Designing a minibinder against small ribosomal subunit protein bS16

The target was bacterial small ribosomal subunit protein bS16.

Target sequence: MAVKMRLTRIGKKHAPFYRIVITDSRNARDGKILENLGTYDALKSTLVQLHQERVEFWLGQGAVPTDSVKRIYAQHKKTAVAA

Starting binder sequence: GESAEELRERIVEVRGRAIDRLEAEGYSEDLLDNAQFYVDKMLFGIDPPKSEEDRRSLERFLSRVEAGEDVEEALAEYIREILASPSFREYLRQ

Predicted starting complex, target first:
């Protein structure tokens, strides 16, 4: 397993904003970020920014999303259809 | 009662101070960063609690706030409980 899609926290003690990122699974949890895929505002439960084509590209390459990313992305797809 | 959004805003207002309190008690910055990341997923509805003990800790926090306890104090205690949680320790091993 070489590539993970995960959340990383922005502004540790501040508002609960997260980046959705691609990391190499061989790196430590705080290792290098290969690509930034978007930003999630957990206070408002909204994706402020999402590079959806890049998300789909990495999923197609076998990137393994964490459960948190799976939930956020699934929620996003449901909201986009319903809107 | 208080809406979930209103509670989340109060949490945001106080959590820097809650974390500072725990740091002063001797928890390392790295450990507290991980705990905050783990706890916020539950508090802000990203993930459900991973275990029965985490669920009880979350419910205890919410009950203390509903009972009128100072949110900063309740949050610090909740994070302290999570720091001792087997589920959190397993999370750190990932």
């Amino acid at each position: 397993m070489a590539v993970k899609m995960r959340l990383t926290r922005i502004g540790k003690k501040h508002a609960p904003f997260y980046r959705i990122v691609i990391t190499d699974s061989r790196n430590a949890r705080d290792g290098k970020i290969l690509e930034n895929l978007g930003t999630y505002d957990a206070l408002k439960s909204t994706l402020v920014q999402l590079h959806q084509e890049r998300v789909e590209f990495w999923l197609g390459q076998g990137a393994v999303p964490t459960d948190s990313v799976k939930r956020i992305y699934a929620q996003h797809k449901k909201t986009a259809v319903a809107a | 009662g208080e809406s979930a959004e209103e509670l989340r805003e109060r949490i945001v207002e106080v959590r820097g101070r809650a974390i500072d309190r725990l740091e002063a008690e001797g928890y390392s910055e790295d450990l507290l960063d991980n705990a905050q990341f783990y706890v916020d997923k539950m508090l802000f509805g990203i993930d459900p609690p991973k275990s029965e003990e985490d669920r009880r800790s979350l419910e205890r926090f919410l009950s203390r706030v509903e009972a009128g306890e100072d949110v900063e104090e309740a949050l610090a205690e909740y994070i302290r409980e999570i720091l001792a949680s087997p589920s959190f320790r397993e999370y750190l091993r990932q």

All structures and outcomes described here were computed, and none was confirmed by experiment.

The first variant changed D to K at position 40, in helix 2 of the binder, and was a poorer predicted binder. Neither it nor the starting design could be placed reliably on the target, so no contact explained the cost of reversing this charge. The starting design remained the parent sequence, the one on which the next variant was built.

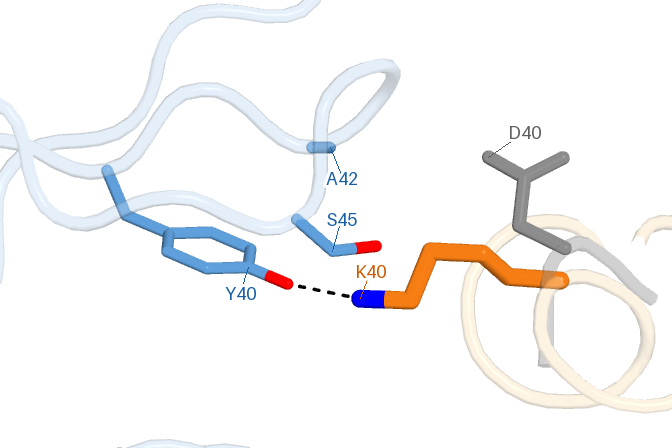
D to K at position 40 near target Y40, A42 and S45, with the old binder laid onto the new pose, the old side chain in gray, the new one in orange and target residues in blue. Dashes in these pictures mark polar contacts in a single prediction; the text goes by what most predictions agree on, which may be fewer bonds.

Swapping D to N at position 20, in helix 1, left predicted affinity about the same. The amide kept the side chain's size while removing its charge, but the binding mode stayed uncertain and the swap was not kept.

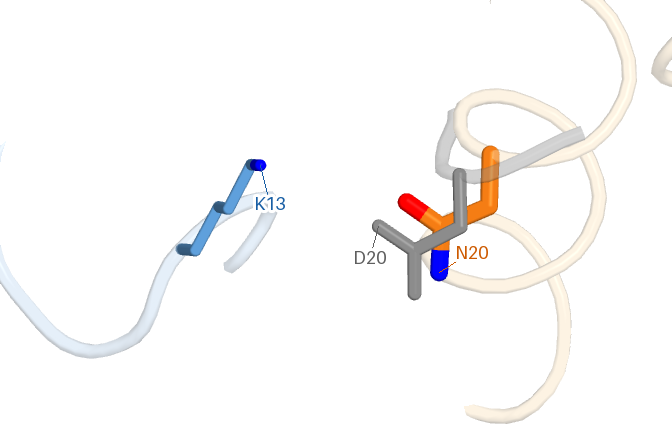
D to N at position 20, with target K13.

The swap of Q to E at position 94, the binder's C-terminal residue, was neutral in the calculation. The added negative charge did not settle the binder onto any particular site, and the parent sequence stood.

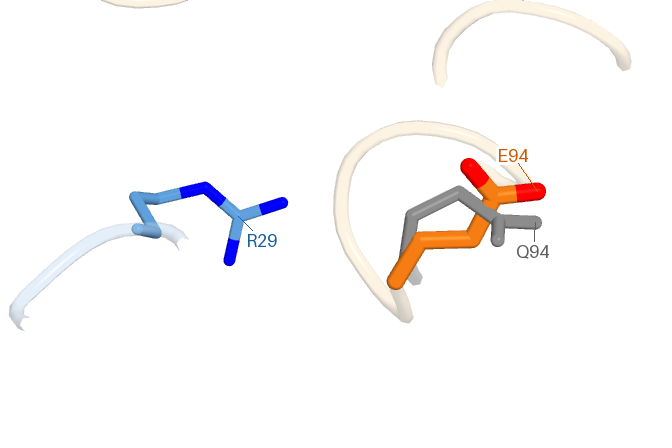
Q to E at position 94, with target R29.

The next variant combined R to K at position 8 in helix 1, F to Y at position 44 in helix 2, and E to D at position 77 in helix 4. It was a better predicted binder, and a well-defined complex now emerged. Binder Y44 lay against target P16, A42 and L43, a nonpolar patch suited to an aromatic ring. Binder K8 only grazed target L43, and D77 had no consistent partner on the target. These contacts made Y44 a plausible contributor, but the swaps were never separated, so none could take the credit. All three entered the parent sequence.

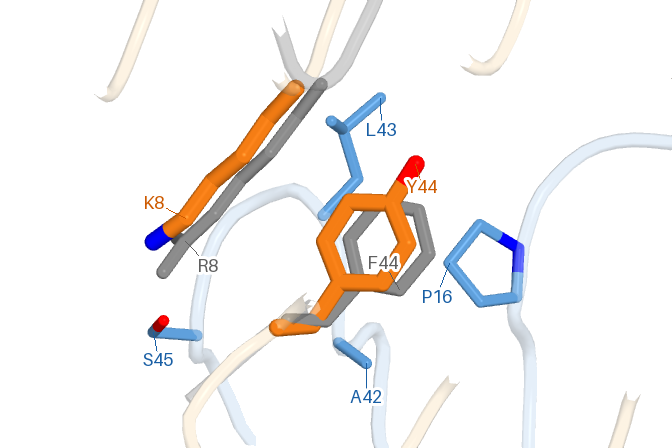
F to Y at position 44 and R to K at position 8, with target P16, A42, L43 and S45.

With Q to Y at position 36, in helix 2, predicted affinity fell. The glutamine had lightly brushed target R9, K12 and K13, whereas the variant had no dependable placement. A bulky ring may have fitted badly among these long, charged side chains, and the glutamine was retained.

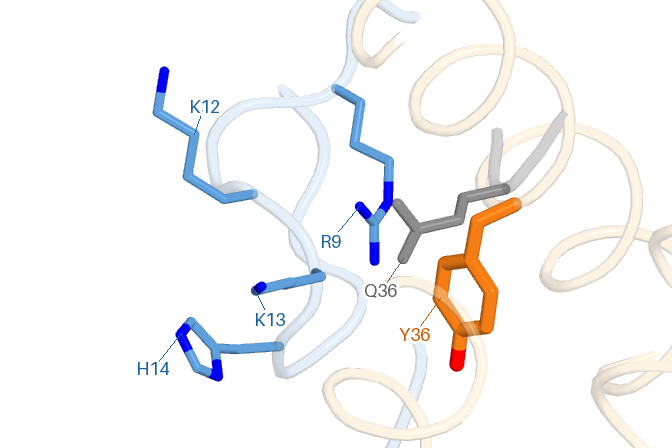
Q to Y at position 36, laid onto the parent's pose, with target R9, K12, K13 and H14.

Changing D to N at position 40 brought a large predicted loss. In the parent sequence, this aspartate formed a salt bridge with target R9, and with asparagine the complex was no longer well defined. Because the two side chains are nearly the same shape, the missing negative charge was the likely cause. That reading also fitted the earlier result with lysine, and the binder kept D40.

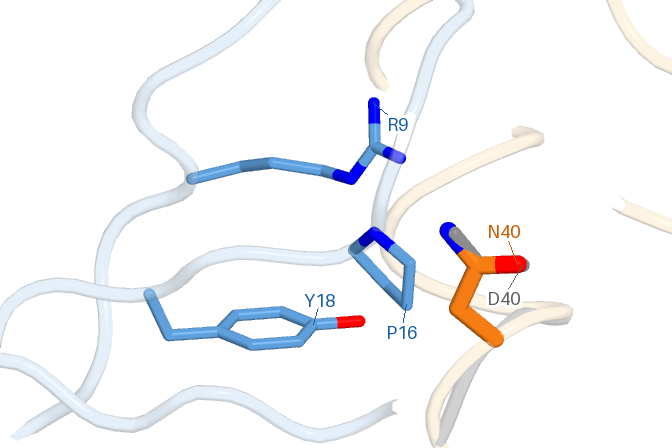
D to N at position 40, laid onto the parent's pose, with target R9, P16 and Y18.

The swap of D to A at position 47, in the loop after helix 2, was disfavored by the calculation. The aspartate had rested against target S68, hydrogen bonded to it and formed a salt bridge with target R71. A methyl group can supply neither polar interaction, which probably explained why the variant's position on the target became uncertain. The aspartate stayed.

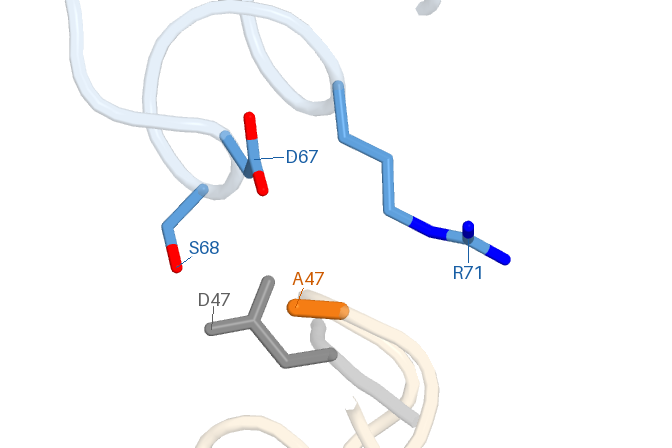
D to A at position 47, with target D67, S68 and R71.

In the same loop, P to D at position 48 decreased predicted affinity. The proline had made only glancing contact with target R71. Although an acid could in principle pair with that arginine, the variant had no reliable binding mode and was dropped. Proline restricts the backbone, and it may have helped hold the neighboring binder D47 in place.

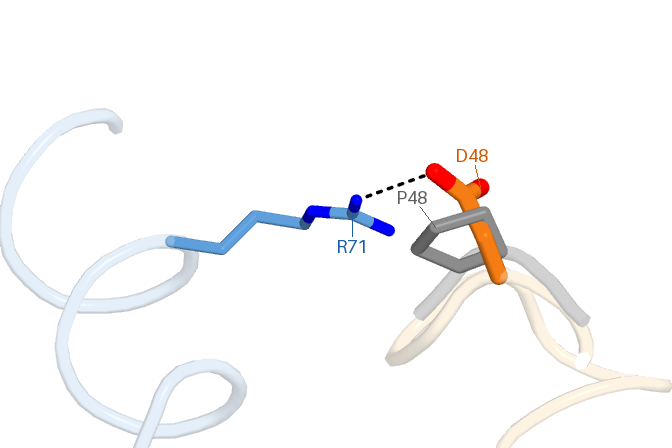
P to D at position 48, with target R71.

Swapping G to S at position 16, in helix 1, made no appreciable difference to predicted affinity. Glycine had scarcely reached target K13, while serine hydrogen bonded to that residue's backbone, and binder I46 gained contact with target L7. The added contacts brought no net benefit, perhaps because a hydroxyl must give up bonds to water to form one at an interface. The serine was not carried forward.

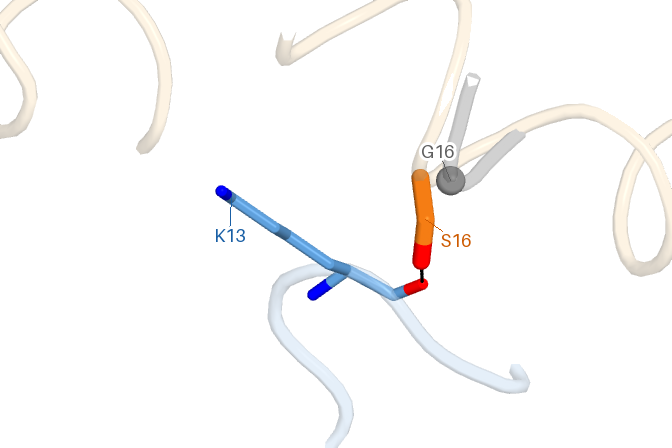
G to S at position 16, with target K13.

The variant with N to K at position 34, in helix 2, was a much poorer predicted binder. The asparagine had sat just within reach of target R29, and the lysine variant could not be placed with confidence. Repulsion between the new positive charge and that arginine was a reasonable explanation. The parent sequence was unchanged.

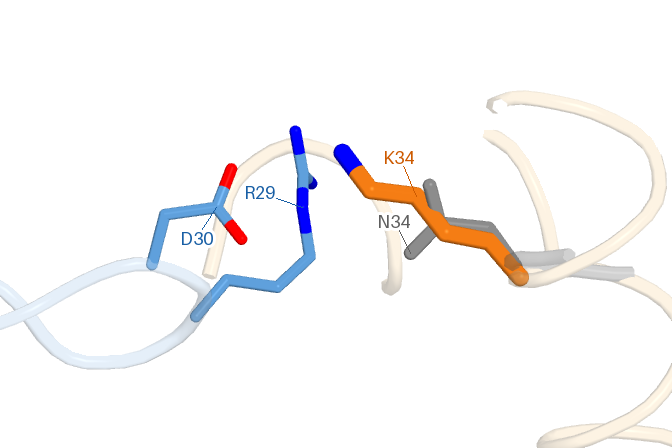
N to K at position 34, laid onto the parent's pose, with target R29 and D30.

One turn along helix 2, F to E at position 37 produced a large predicted gain. The phenylalanine had lain against target L7, T8, R9 and Y18. Glutamate instead formed salt bridges with target R6 and R29 and hydrogen bonded to the backbone of target R9 while still packing against that residue. Its own backbone hydrogen bonded to target Y18. Nearby, binder Q36 settled against target R9, and binder K41 against target L7 and Y18. The ring had apparently occupied a site whose arginines and available backbone were better served by a carboxylate. This variant became the parent sequence.

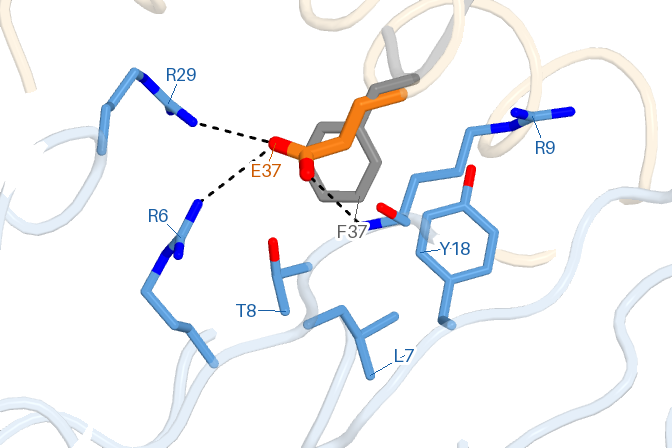
F to E at position 37, with target R6, L7, T8, R9, Y18 and R29.

The swap of P to W at position 48 was strongly disfavored by the calculation. The proline's contact with target R71 had still been marginal, yet with tryptophan the binder lost its defined placement. Since both a small acid and a large aromatic had fared worse here, the proline probably mattered through the shape of the loop, and it was retained.

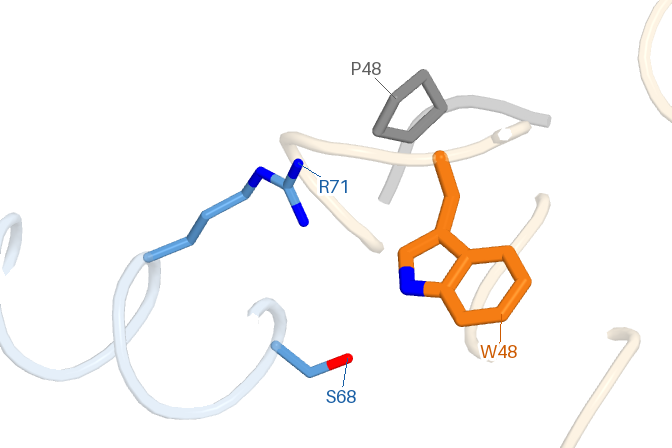
P to W at position 48, laid onto the parent's pose, with target S68 and R71.

With E to P at position 29, early in helix 2, predicted affinity fell sharply. The glutamate had formed a salt bridge with target K12, whereas proline made no lasting contact with the target. Loss of that charge pair was the simplest explanation, although proline may also have altered the start of the helix. The swap was discarded.

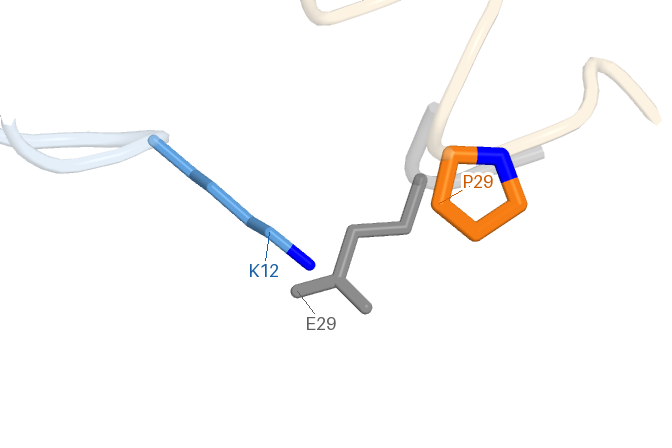
E to P at position 29, with target K12.

Another variant combined R to L at position 15 in helix 1, K to I at position 41 in helix 2, and Y to W at position 91 in helix 5. The result was a large predicted loss. Binder R15, despite lying near the like charge of target R9, had packed against target K13 and H14 and hydrogen bonded to the H14 backbone. Leucine merely skimmed target R9. Isoleucine gave up the lysine's contacts with target L7 and Y18 and only brushed target S68. Tryptophan kept the packing and backbone hydrogen bond to target R29 but lacked the tyrosine's side-chain hydrogen bond.

Elsewhere, binder E37 lost its packing and hydrogen bond with target R9, and binder Q36 lost a hydrogen bond to the backbone of target K12. New contacts from binder K8 to target L43 and from binder D40 to target Y18 evidently did not compensate. The more hydrophobic set seemed to disrupt a polar network, but no single swap could be blamed, and none was kept.

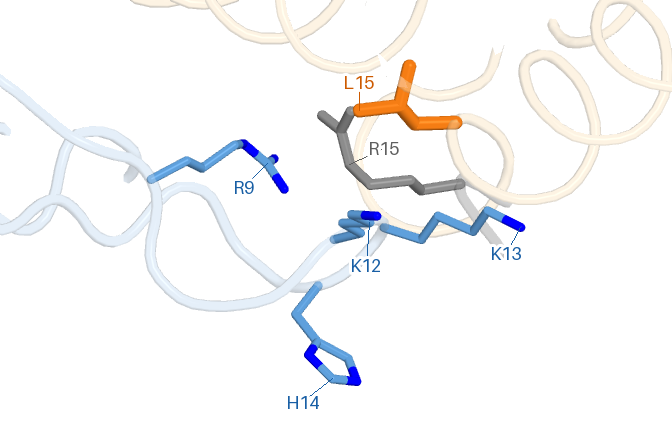
R to L at position 15, with target R9, K12, K13 and H14.

Combining D to E at position 33 and E to L at position 37, both in helix 2, with D to E at position 47 in the loop greatly decreased predicted affinity. The binder sat differently on the target. Binder residue 33, formerly at the fringe of target K12, now packed and hydrogen bonded with target L7, T66 and S68. Binder L37 lay against target L7, Y18 and Y40, with no charge to pair with target R6 and R29. Binder E47 held neither target S68 nor R71. The new arrangement presumably failed to repay the lost salt bridges, though each swap's share was unknown. The parent sequence stood.

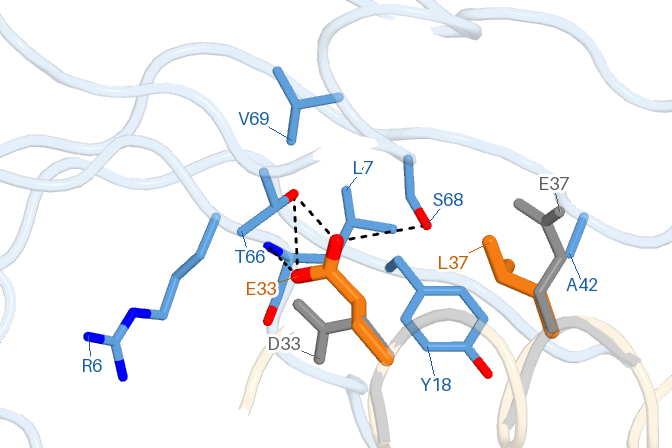
E to L at position 37 and D to E at position 33, with the old binder laid onto the new pose, near target R6, L7, Y18, T66 and S68.

With G to E at position 16, predicted affinity rose. Glutamate packed against target K13, which glycine had hardly contacted. The gain came even though binder R15 lost its contacts with target H14 and binder Q36 lost its hydrogen bond to the backbone of target K12. A longer, negatively charged side chain may have complemented the lysine in a way that serine, tried in an earlier parent sequence, could not, although this glutamate formed no salt bridge. The swap was kept.

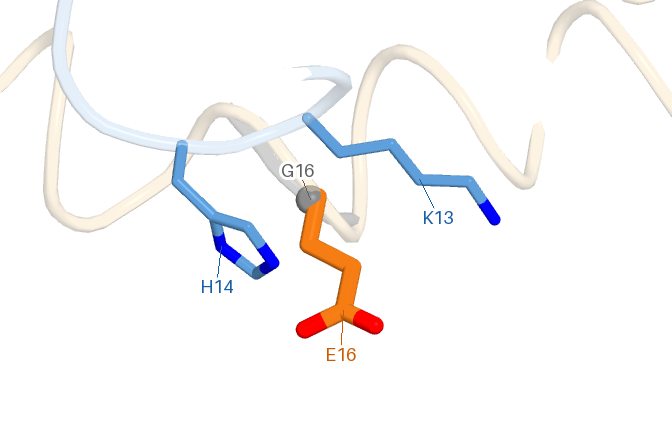
G to E at position 16, with target K13 and H14.

That variant was the best design overall and a far better predicted binder than the start. It carried R to K at position 8, G to E at position 16, F to E at position 37, F to Y at position 44 and E to D at position 77.

Final binder sequence: GESAEELKERIVEVRERAIDRLEAEGYSEDLLDNAQEYVDKMLYGIDPPKSEEDRRSLERFLSRVEAGEDVEEALADYIREILASPSFREYLRQ

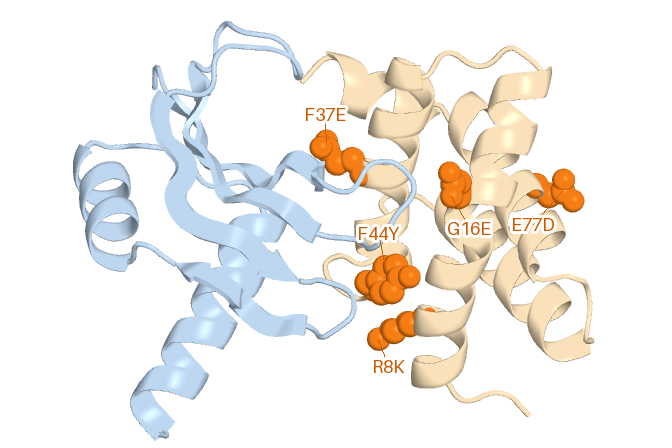
The whole final complex, with the target in pale blue, the binder in pale orange and the side chains that differ from the start as orange spheres.

Taken together, the predictions favored a binder that met this target's arginines and lysines with well-placed acids. The clearest cases were binder E37, paired with target R6 and R29, binder D40, paired with target R9, and binder D47, engaging target S68 and R71. Glutamate was also preferred over proline at binder position 29, near target K12, and over glycine at position 16, beside target K13. In the final model, binder D20, E23 and D33 formed further salt bridges with those lysines, though their individual value was not established.

Around these charges, the favored design placed aromatic Y44 on target P16, A42 and L43, aliphatic I46 on target L7, Y18, Y40 and I72, and the long chain of K41 on target L7 and Y18, while binder Y91 hydrogen bonded to target R29. These roles rested on modelled contacts and combined swaps. The predictions argued against removing the key acids, placing lysine at binder position 34 or 40, putting an aromatic ring at position 36 or 37, replacing the loop proline at position 48, or trading several polar interface residues for hydrophobic ones at once.